# Antibody Fv design against a Leptospira ryugenii ChsH2 C-terminal OB-fold domain-containing protein

Target sequence: MNTLEWKGTQCKECGFIVAEDVLDCPSCGSSNLESVPIPETGAIYSFTVVHVGFGYMAERAPYILAIIELNPATKLTTVLEDVSDLQKIKIGTQVKLKRIDDQIGPIFSPT

Starting Fv, with heavy (HC) and light (LC) chains each numbered sequentially: VH: EVQLVESGGGLVQPGGSLRLSCAASGFTDIDYMDHWVRQAPGKGLEWVASIIPIFGTKSYADSVKGRFTISADTSKNTAYLQMNSLRAEDTAVYYCARHVVEDIAYWGQGTLVTVSS VL: DIQMTQSPSSLSASVGDRVTITCRASQSVSNLLAWYQQKPGKAPKLLIYSATSLQSGVPSRFSGSRSGTDFTLTISSLQPEDFATYYCQQEKTPPFTFGQGTKVEIK

Predicted complex (target, then binder):
Amino acid sequence: MNTLEWKGTQCKECGFIVAEDVLDCPSCGSSNLESVPIPETGAIYSFTVVHVGFGYMAERAPYILAIIELNPATKLTTVLEDVSDLQKIKIGTQVKLKRIDDQIGPIFSPT
Amino acid sequence: EVQLVESGGGLVQPGGSLRLSCAASGFTDIDYMDHWVRQAPGKGLEWVASIIPIFGTKSYADSVKGRFTISADTSKNTAYLQMNSLRAEDTAVYYCARHVVEDIAYWGQGTLVTVSS
Amino acid sequence: DIQMTQSPSSLSASVGDRVTITCRASQSVSNLLAWYQQKPGKAPKLLIYSATSLQSGVPSRFSGSRSGTDFTLTISSLQPEDFATYYCQQEKTPPFTFGQGTKVEIK
């Protein structure tokens, strides 16, 4: 089985963490970066339902696109899975890393 | 009105490097995919690389893996193609394309890359 | 990798002719197939997306159809501006491969 080993990039100047390999910090533009483990838990910062996707993402629609706050300095944009009742998730709902997806990256689920 | 404009092409020696840019304007979508597609003189279209900027997921053609890197700066609405270890067979017009909601695709006019001694 | 076999590689036709170009995928790509038109020295222009959907601004004489892994672009009545090279592209899974192209020439 696939291990849930995934790493992000952290800016040494501002502390921003992005869930991918980047050349420059998306927050401050610094190239002073290091590879770090991605936190496996977080809270929903914002979300929306995408009803019509693009290309191969269209086959996954509808899907819940969310920004997850992993810690005060770190946000991750991804998809939520295992949401049985959309009315029971809200800003602040606790989520946990579920799996790594080839198209999306780290996917999270409500705990 | 939407527009894609490629830049950064030119003449380079084998083993050299170039960085292509694809500047997008007029787009409002946050959920899209950017592509680089090339066309060698007299040949057909060849997909090179793609990125989904909101997720940062990337994919590459086998012919460029390890030599080319696609990236994006969403604050500038710009995609990049860093091309290293260039070879004569990389000579082509390089197009960028954006695939948005409802599978609509937009193309730039291309930038020529010539790899020659 | 999904291979896209496009046929014919070229054809000659007269204005007013019905033209059919086919593209076969080596495995299922669902409806994630596009048709492009390209004229010499120009960027490709999207004609058909999602196998059958006509792009805005494209004349209604162009249509796309699907039967399993077989895709067809049809021009119902060829016009002088339609002499160009046509490509299919699958958009299901990387590598997002193109067909070899079909050059449509005046007879």

Every structure and binding outcome here comes from computation, and none has been measured.

## Step 1: LC L32Y

LC L32Y makes predicted affinity much lower. In the parent, the starting design, LC Leu32 of CDR-L1 lies against target Gly55 and Tyr56. The variant has no reliable pose, so a poor fit for the larger ring is only an inference.

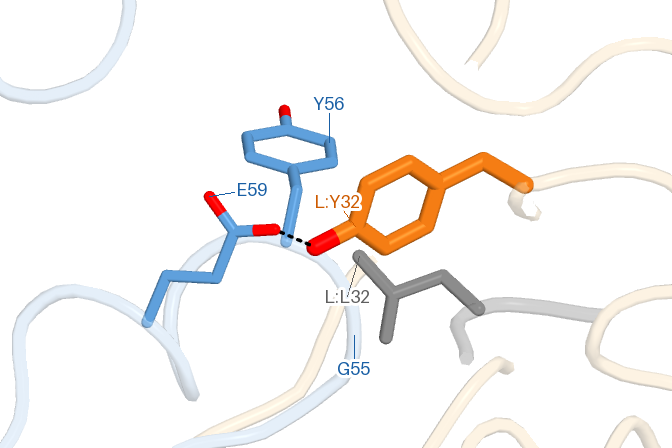
LC L32Y near target Gly55, Tyr56 and Glu59, with the old side chain gray, the new one orange and target residues blue. Throughout, dashed lines are the polar contacts of just the one model drawn; the text goes by what most predictions agree on, which may be fewer bonds.

## Step 2: HC Y32L, H99N, D103A and LC L32Y

HC Y32L, H99N and D103A with LC L32Y are expected to hurt badly. Parent HC Tyr32 and His99 only graze target Phe54, while HC Asp103 hydrogen-bonds to the target Gly55 backbone. The variant cannot be placed with confidence. LC L32Y is costly alone, so this says little about the HC substitutions.

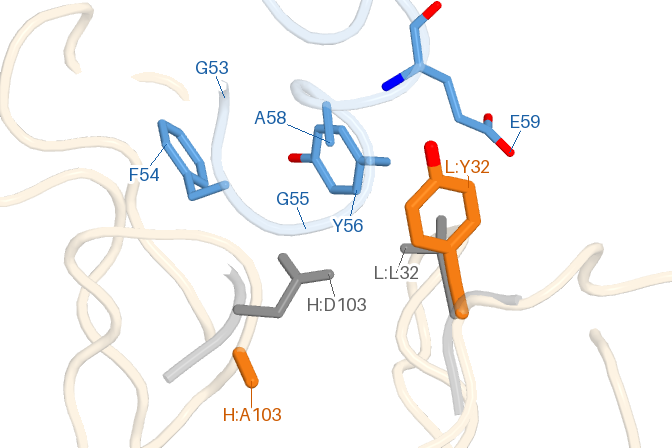
LC L32Y and HC D103A overlaid on the parent pose, near target Phe54, Gly55 and Tyr56.

## Step 3: LC E91V and F96I

LC E91V with F96I is inferior by the score. Both sit in CDR-L3, where parent Glu91 brushes target Tyr56 and LC Phe96 packs against it. Losing that aromatic pairing may matter, but the new pose is uncertain and neither substitution is isolated.

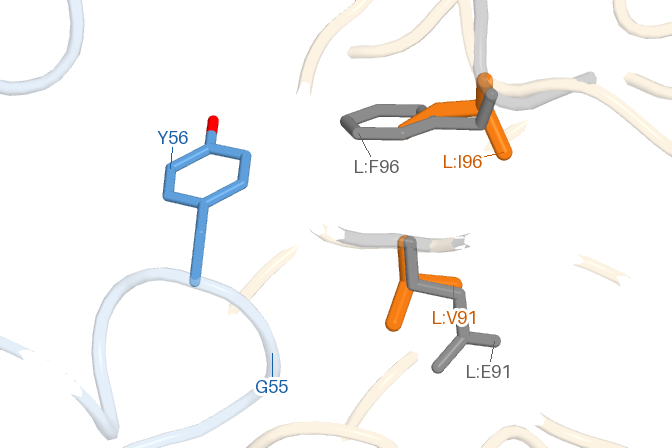
LC E91V and F96I overlaid on the parent pose, beside target Gly55 and Tyr56.

## Step 4: HC F55T and LC S30Y

HC F55T with LC S30Y is predicted to diminish binding sharply. HC Phe55 in CDR-H2 nestles among target Met57, Leu65, Thr77, Thr78, Val79 and Ile104, and LC Ser30 hydrogen-bonds to target Glu59. No dependable pose emerges. Threonine probably covers too little of this largely nonpolar patch, though the LC tyrosine may share the blame.

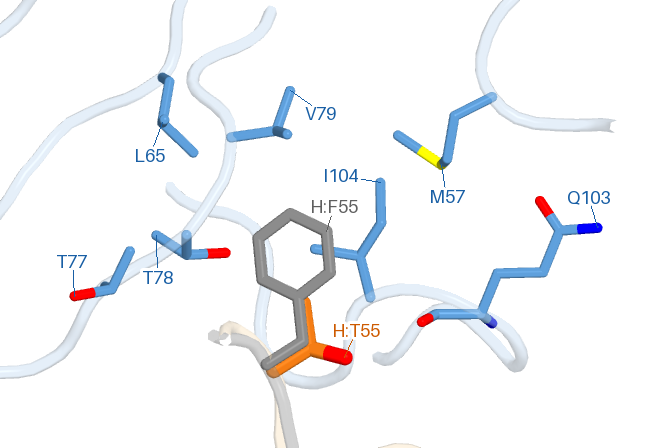
HC F55T overlaid on the parent pose, among target Met57, Leu65, Val79 and Ile104.

## Step 5: HC F55W

With HC F55W alone, predicted affinity is far lower. The model no longer settles on a pose. Tryptophan keeps the aromatic character, so the patch around target Leu65 and Ile104 appears selective for size and shape.

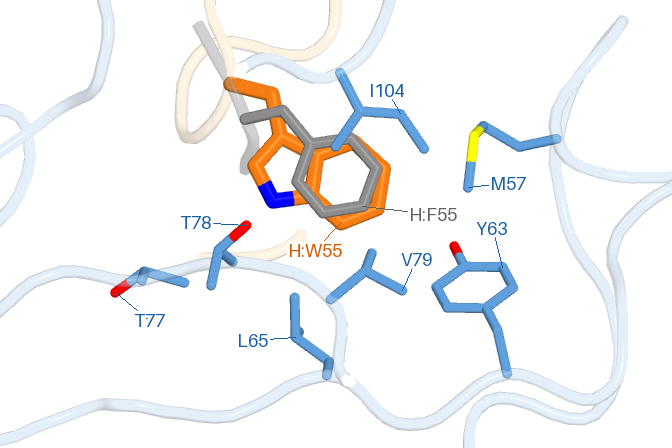
HC F55W among target Met57, Leu65, Thr77 and Ile104.

## Step 6: HC K58R and D103S

HC K58R with D103S is expected to help, and the pair is carried forward. In CDR-H2, Lys58 hydrogen-bonds to the target Asp21 backbone. HC Arg58 instead forms a salt bridge and a backbone hydrogen bond with target Asp24 and rests on Pro26. In CDR-H3, Ser103 keeps the bond to the target Gly55 backbone without aspartate's charge.

HC Ile51 and Ser71 also reach target Pro26, and HC Ile54 reaches target Thr77, while HC Phe55 loses target Met57. Either substitution could supply the gain.

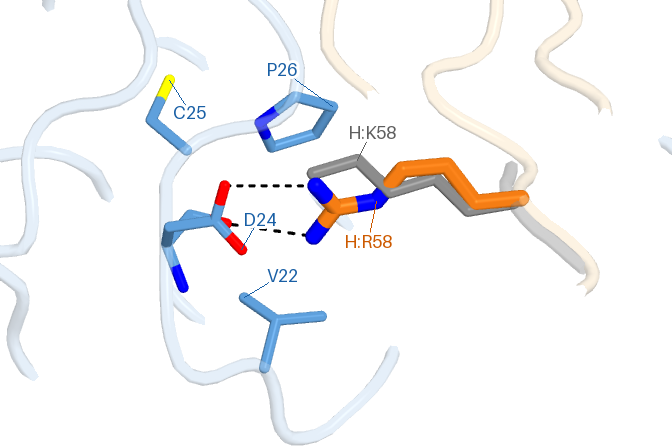
HC K58R near target Asp24 and Pro26, with the old binder overlaid on the new pose.

## Step 7: HC E102D

HC E102D is inferior to the new parent by the score. Both CDR-H3 residues share a main-chain hydrogen bond with target Gly53, but the shorter aspartate gives up packing on target Val52. The salt bridge from HC Arg58 to target Asp24 also disappears. These losses may outweigh a new contact between HC Thr57 and target Ile104.

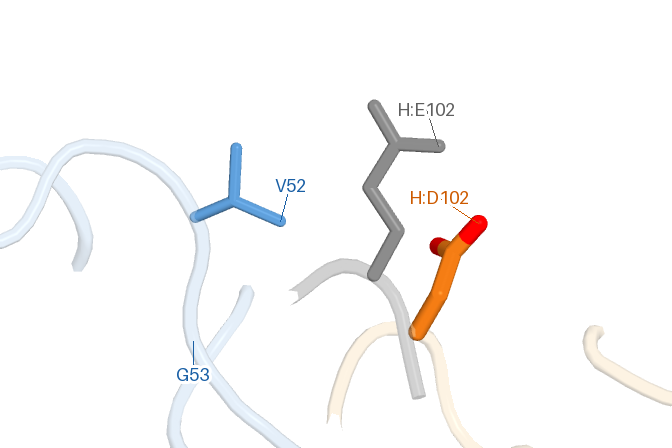
HC E102D beside target Val52 and Gly53.

## Step 8: HC H99L, V101K, E102D and LC S30N

HC H99L, V101K and E102D with LC S30N are predicted to boost binding, and this variant becomes the parent. HC Leu99 skims target Phe54 and Gly55, where histidine skims only Phe54. HC Lys101 packs against target Val52 as valine does, presumably through its hydrocarbon stem. HC Asp102 keeps the main-chain bond to target Gly53, and LC Asn30 preserves the hydrogen bond to target Glu59.

HC Phe55 regains target Met57, while HC Arg58 loses its bonds to target Asp24, so that salt bridge seems dispensable. E102D is unfavorable alone, which suggests that its companions compensate, though the contacts do not show how.

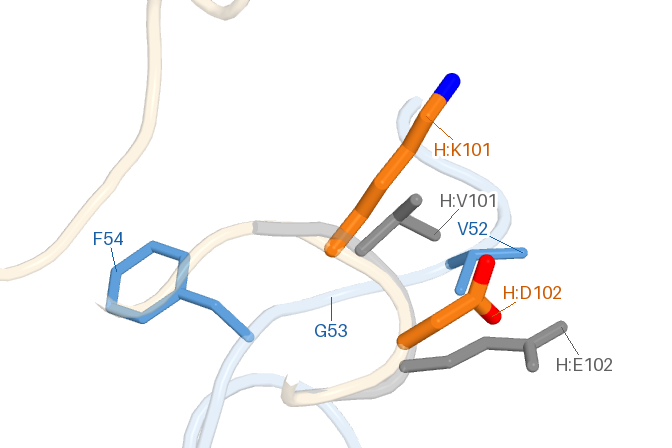
HC V101K and E102D near target Val52, Gly53 and Phe54.

## Step 9: HC F55P and LC F96I

Predicted affinity is lower with HC F55P and LC F96I. HC Pro55 trades the whole phenylalanine patch for target Leu76, and LC Ile96 has no lasting contact. The pose shifts, parting HC Asp31 from target Tyr63 and HC Met33 and Ile52 from target Tyr56. New contacts with target Ser27, Phe47 and Thr48 apparently do not make up for this.

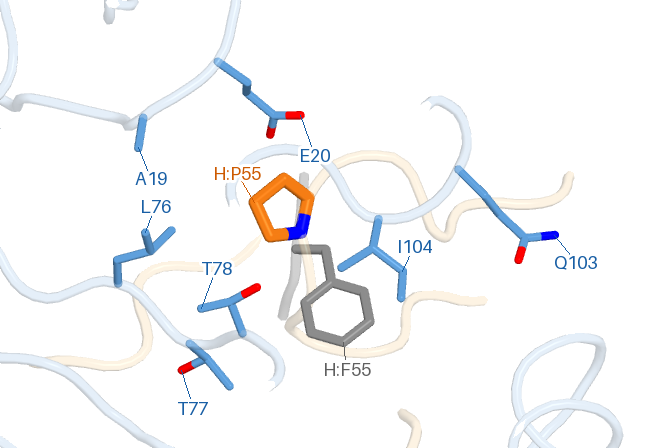
HC F55P near target Leu76, Thr77 and Ile104.

## Step 10: LC E91D

LC E91D leaves predicted affinity essentially unchanged and is not kept. Either acid only grazes target Gly55 and Tyr56, so length seems to matter little here. Added packing between LC Lys92 and target Glu59 brings no clear benefit.

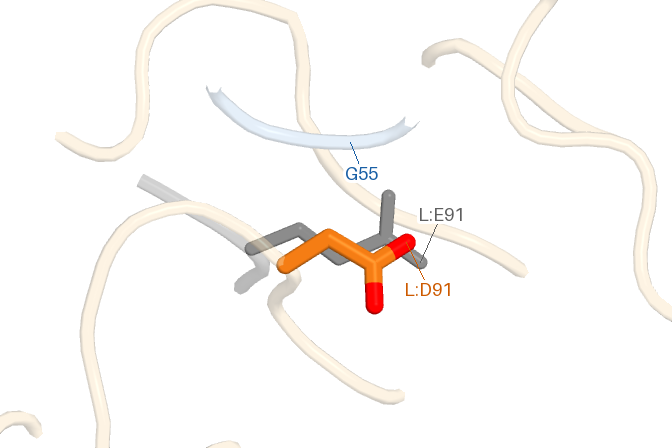
LC E91D beside target Gly55.

## Step 11: HC I52V, K101I, D102F and LC L32S

HC I52V, K101I and D102F with LC L32S are far inferior by the score. HC Val52 retains target Phe54 but no longer reaches Tyr56, and LC Ser32 loses leucine's packing on target Tyr56 and Glu59. HC Ile101 only brushes target Val52. HC Phe102 packs there but lacks the main-chain bond to target Gly53. Thinner cover around target Tyr56 is a plausible cause, though no substitution is isolated.

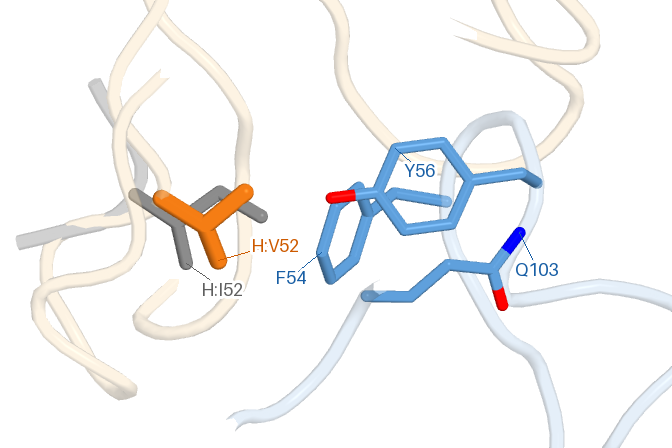
HC I52V near target Phe54 and Tyr56.

## Step 12: HC Y32W

HC Y32W gives higher predicted affinity and joins the parent. Old and new rings in CDR-H1 both make only glancing contact with target Phe54, and the one addition is LC Lys92 packing against target Glu59. That also appears in step 10 without benefit, so the contacts do not explain the gain. Tryptophan may support the loop's shape.

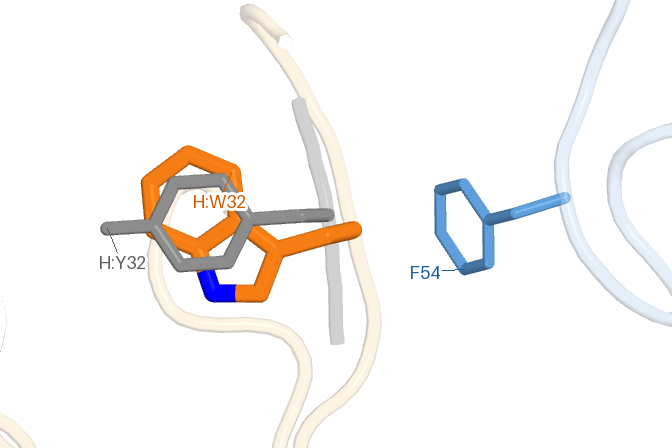
HC Y32W beside target Phe54.

## Step 13: LC K92Y

LC K92Y is expected to hurt. Lys92 in CDR-L3 packs against target Glu59 and forms a salt bridge with it, whereas neutral tyrosine merely brushes target Tyr56 and Glu59. LC Leu32 loses Glu59 too, although HC Asp31 gains target Val50. The missing charge pair is the likeliest cause.

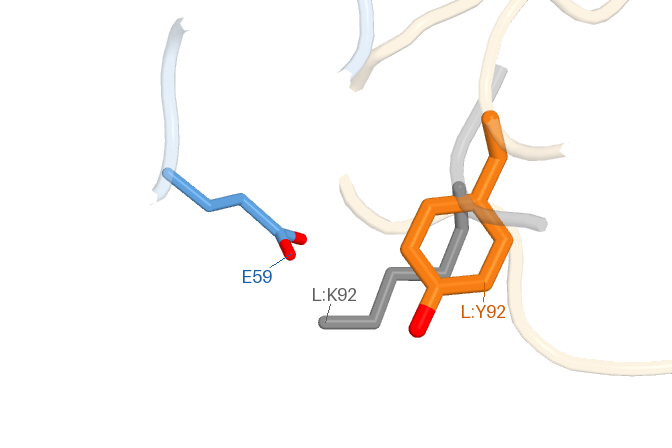
LC K92Y beside target Glu59.

## Step 14: HC W32Y and LC L32Y

HC W32Y with LC L32Y is predicted to diminish binding greatly. The HC reversion undoes step 12 and still only grazes target Phe54. LC Tyr32 keeps leucine's packing partners and adds hydrogen bonds to the side chain and backbone of target Glu59.

However, LC Asn30 loses its bond to that glutamate and LC Lys92 loses its packing there. Tyrosine may displace its neighbors, which would fit step 1: new hydrogen bonds need not be a net gain.

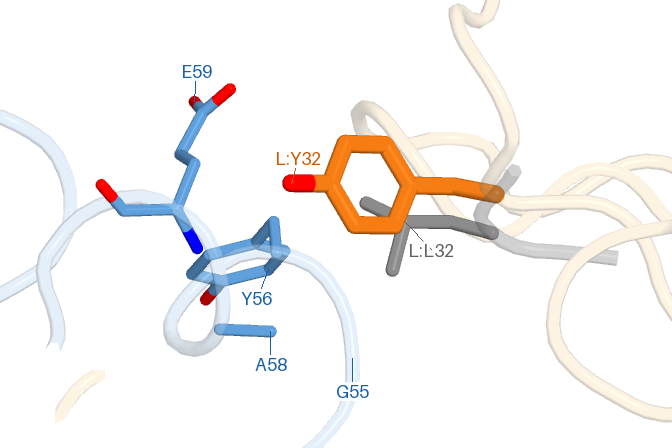
LC L32Y near target Gly55, Tyr56 and Glu59.

## Step 15: HC F55M and R58N

HC F55M with R58N leaves predicted affinity much lower, and the pose is unresolved. Parent HC Arg58 now only skims target Glu20, Asp21 and Val22, while HC Phe55 is extensively packed. Flexible methionine may be a poor stand-in for the flat ring, though losing a positive charge near acidic residues could contribute.

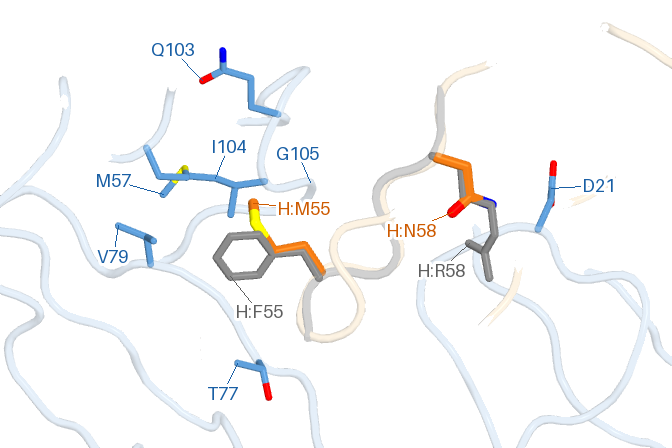
HC F55M and R58N overlaid on the parent pose, near target Asp21, Met57 and Ile104.

## Step 16: HC D102W

HC D102W is expected to hurt severely. Tryptophan replaces the main-chain bond to target Gly53 with packing along target Phe54, Gly55, Tyr56 and Met57. The pose moves, separating HC Ile30 from target Leu65 and HC Asp31 from target Phe54 and Tyr63. The bulky ring seems to win its contacts at the expense of CDR-H1.

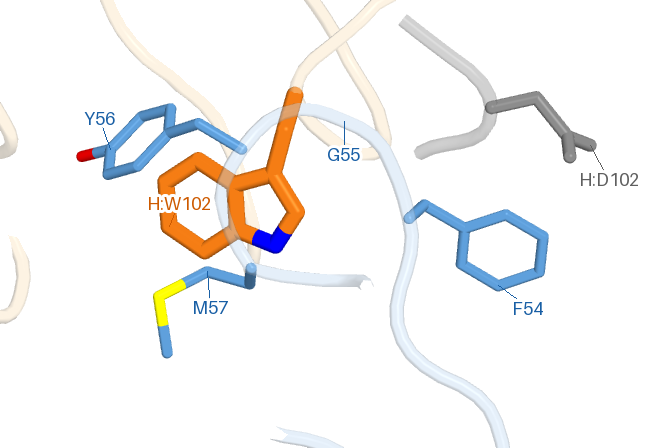
HC D102W along target Phe54 to Met57, with the old binder overlaid on the new pose.

## Step 17: LC F96H

LC F96H is about level with the parent by the score and is not adopted. Histidine packs against target Tyr56 as phenylalanine does, suggesting that a modest flat ring suffices even when it is more polar.

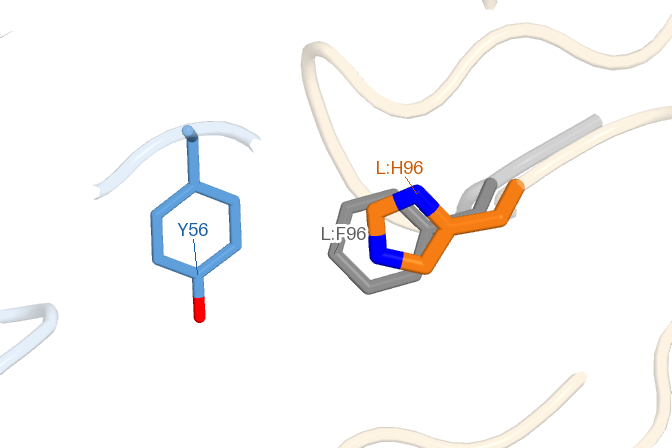
LC F96H against target Tyr56.

## Step 18: HC R58K and LC L32V, P94I, F96W

HC R58K with LC L32V, P94I and F96W is predicted to diminish binding. HC Lys58 and LC Trp96 hold no persistent target contact, and LC Val32 keeps target Gly55 but loses Tyr56 and Glu59. LC Ile94 packs against target Tyr56, which proline only brushes, but this apparently cannot offset the losses.

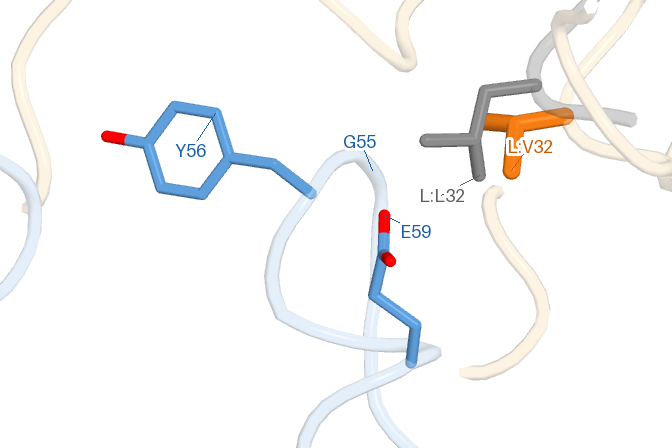
LC L32V near target Gly55, Tyr56 and Glu59.

## What the predictions favor

The best design comes from step 12 and carries HC Y32W, K58R, H99L, V101K, E102D and D103S with LC S30N. It is far superior to the start by the score, and its modelled interface is confident.

Final sequence: VH: EVQLVESGGGLVQPGGSLRLSCAASGFTDIDWMDHWVRQAPGKGLEWVASIIPIFGTRSYADSVKGRFTISADTSKNTAYLQMNSLRAEDTAVYYCARLVKDSIAYWGQGTLVTVSS VL: DIQMTQSPSSLSASVGDRVTITCRASQSVNNLLAWYQQKPGKAPKLLIYSATSLQSGVPSRFSGSRSGTDFTLTISSLQPEDFATYYCQQEKTPPFTFGQGTKVEIK

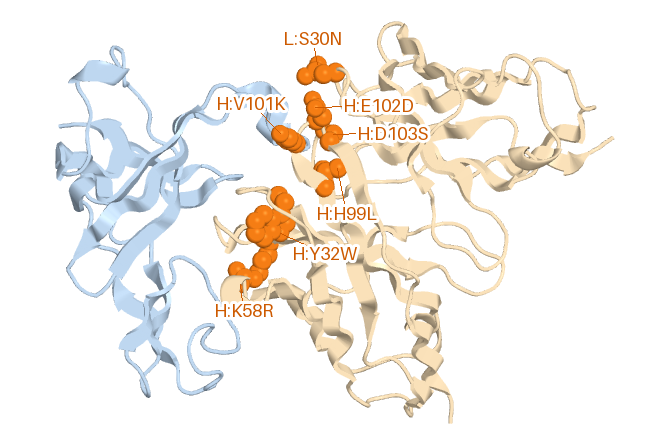
The final complex, with the target pale blue, the binder pale orange and side chains that differ from the start as orange spheres.

The predictions favor phenylalanine at HC 55, set among target Met57, Leu65, Thr77, Thr78 and Ile104 and supported by HC Ile30, Ile54 and Thr57. They also favor close nonpolar cover of target Phe54 and Tyr56, supplied by HC Met33 and Ile52, LC Leu32 and a modest ring at LC 96. Tryptophan is preferred to tyrosine at HC 32, for unclear reasons.

Polar contacts complete the favored interface. HC Asp31 bonds to target Tyr63, and HC Asp102 and Ser103 bond to the backbone at target Gly53 and Gly55, with HC Lys101 lying against target Val52. Target Glu59 is best met by a positive charge at LC 92 and a small hydrogen-bond donor at LC 30.

The predictions argue against replacing HC Phe55, placing tyrosine at LC 32 or putting a large aromatic at HC 102. Variants that shorten the side chains around target Tyr56 also fare poorly, although always in combination with other substitutions.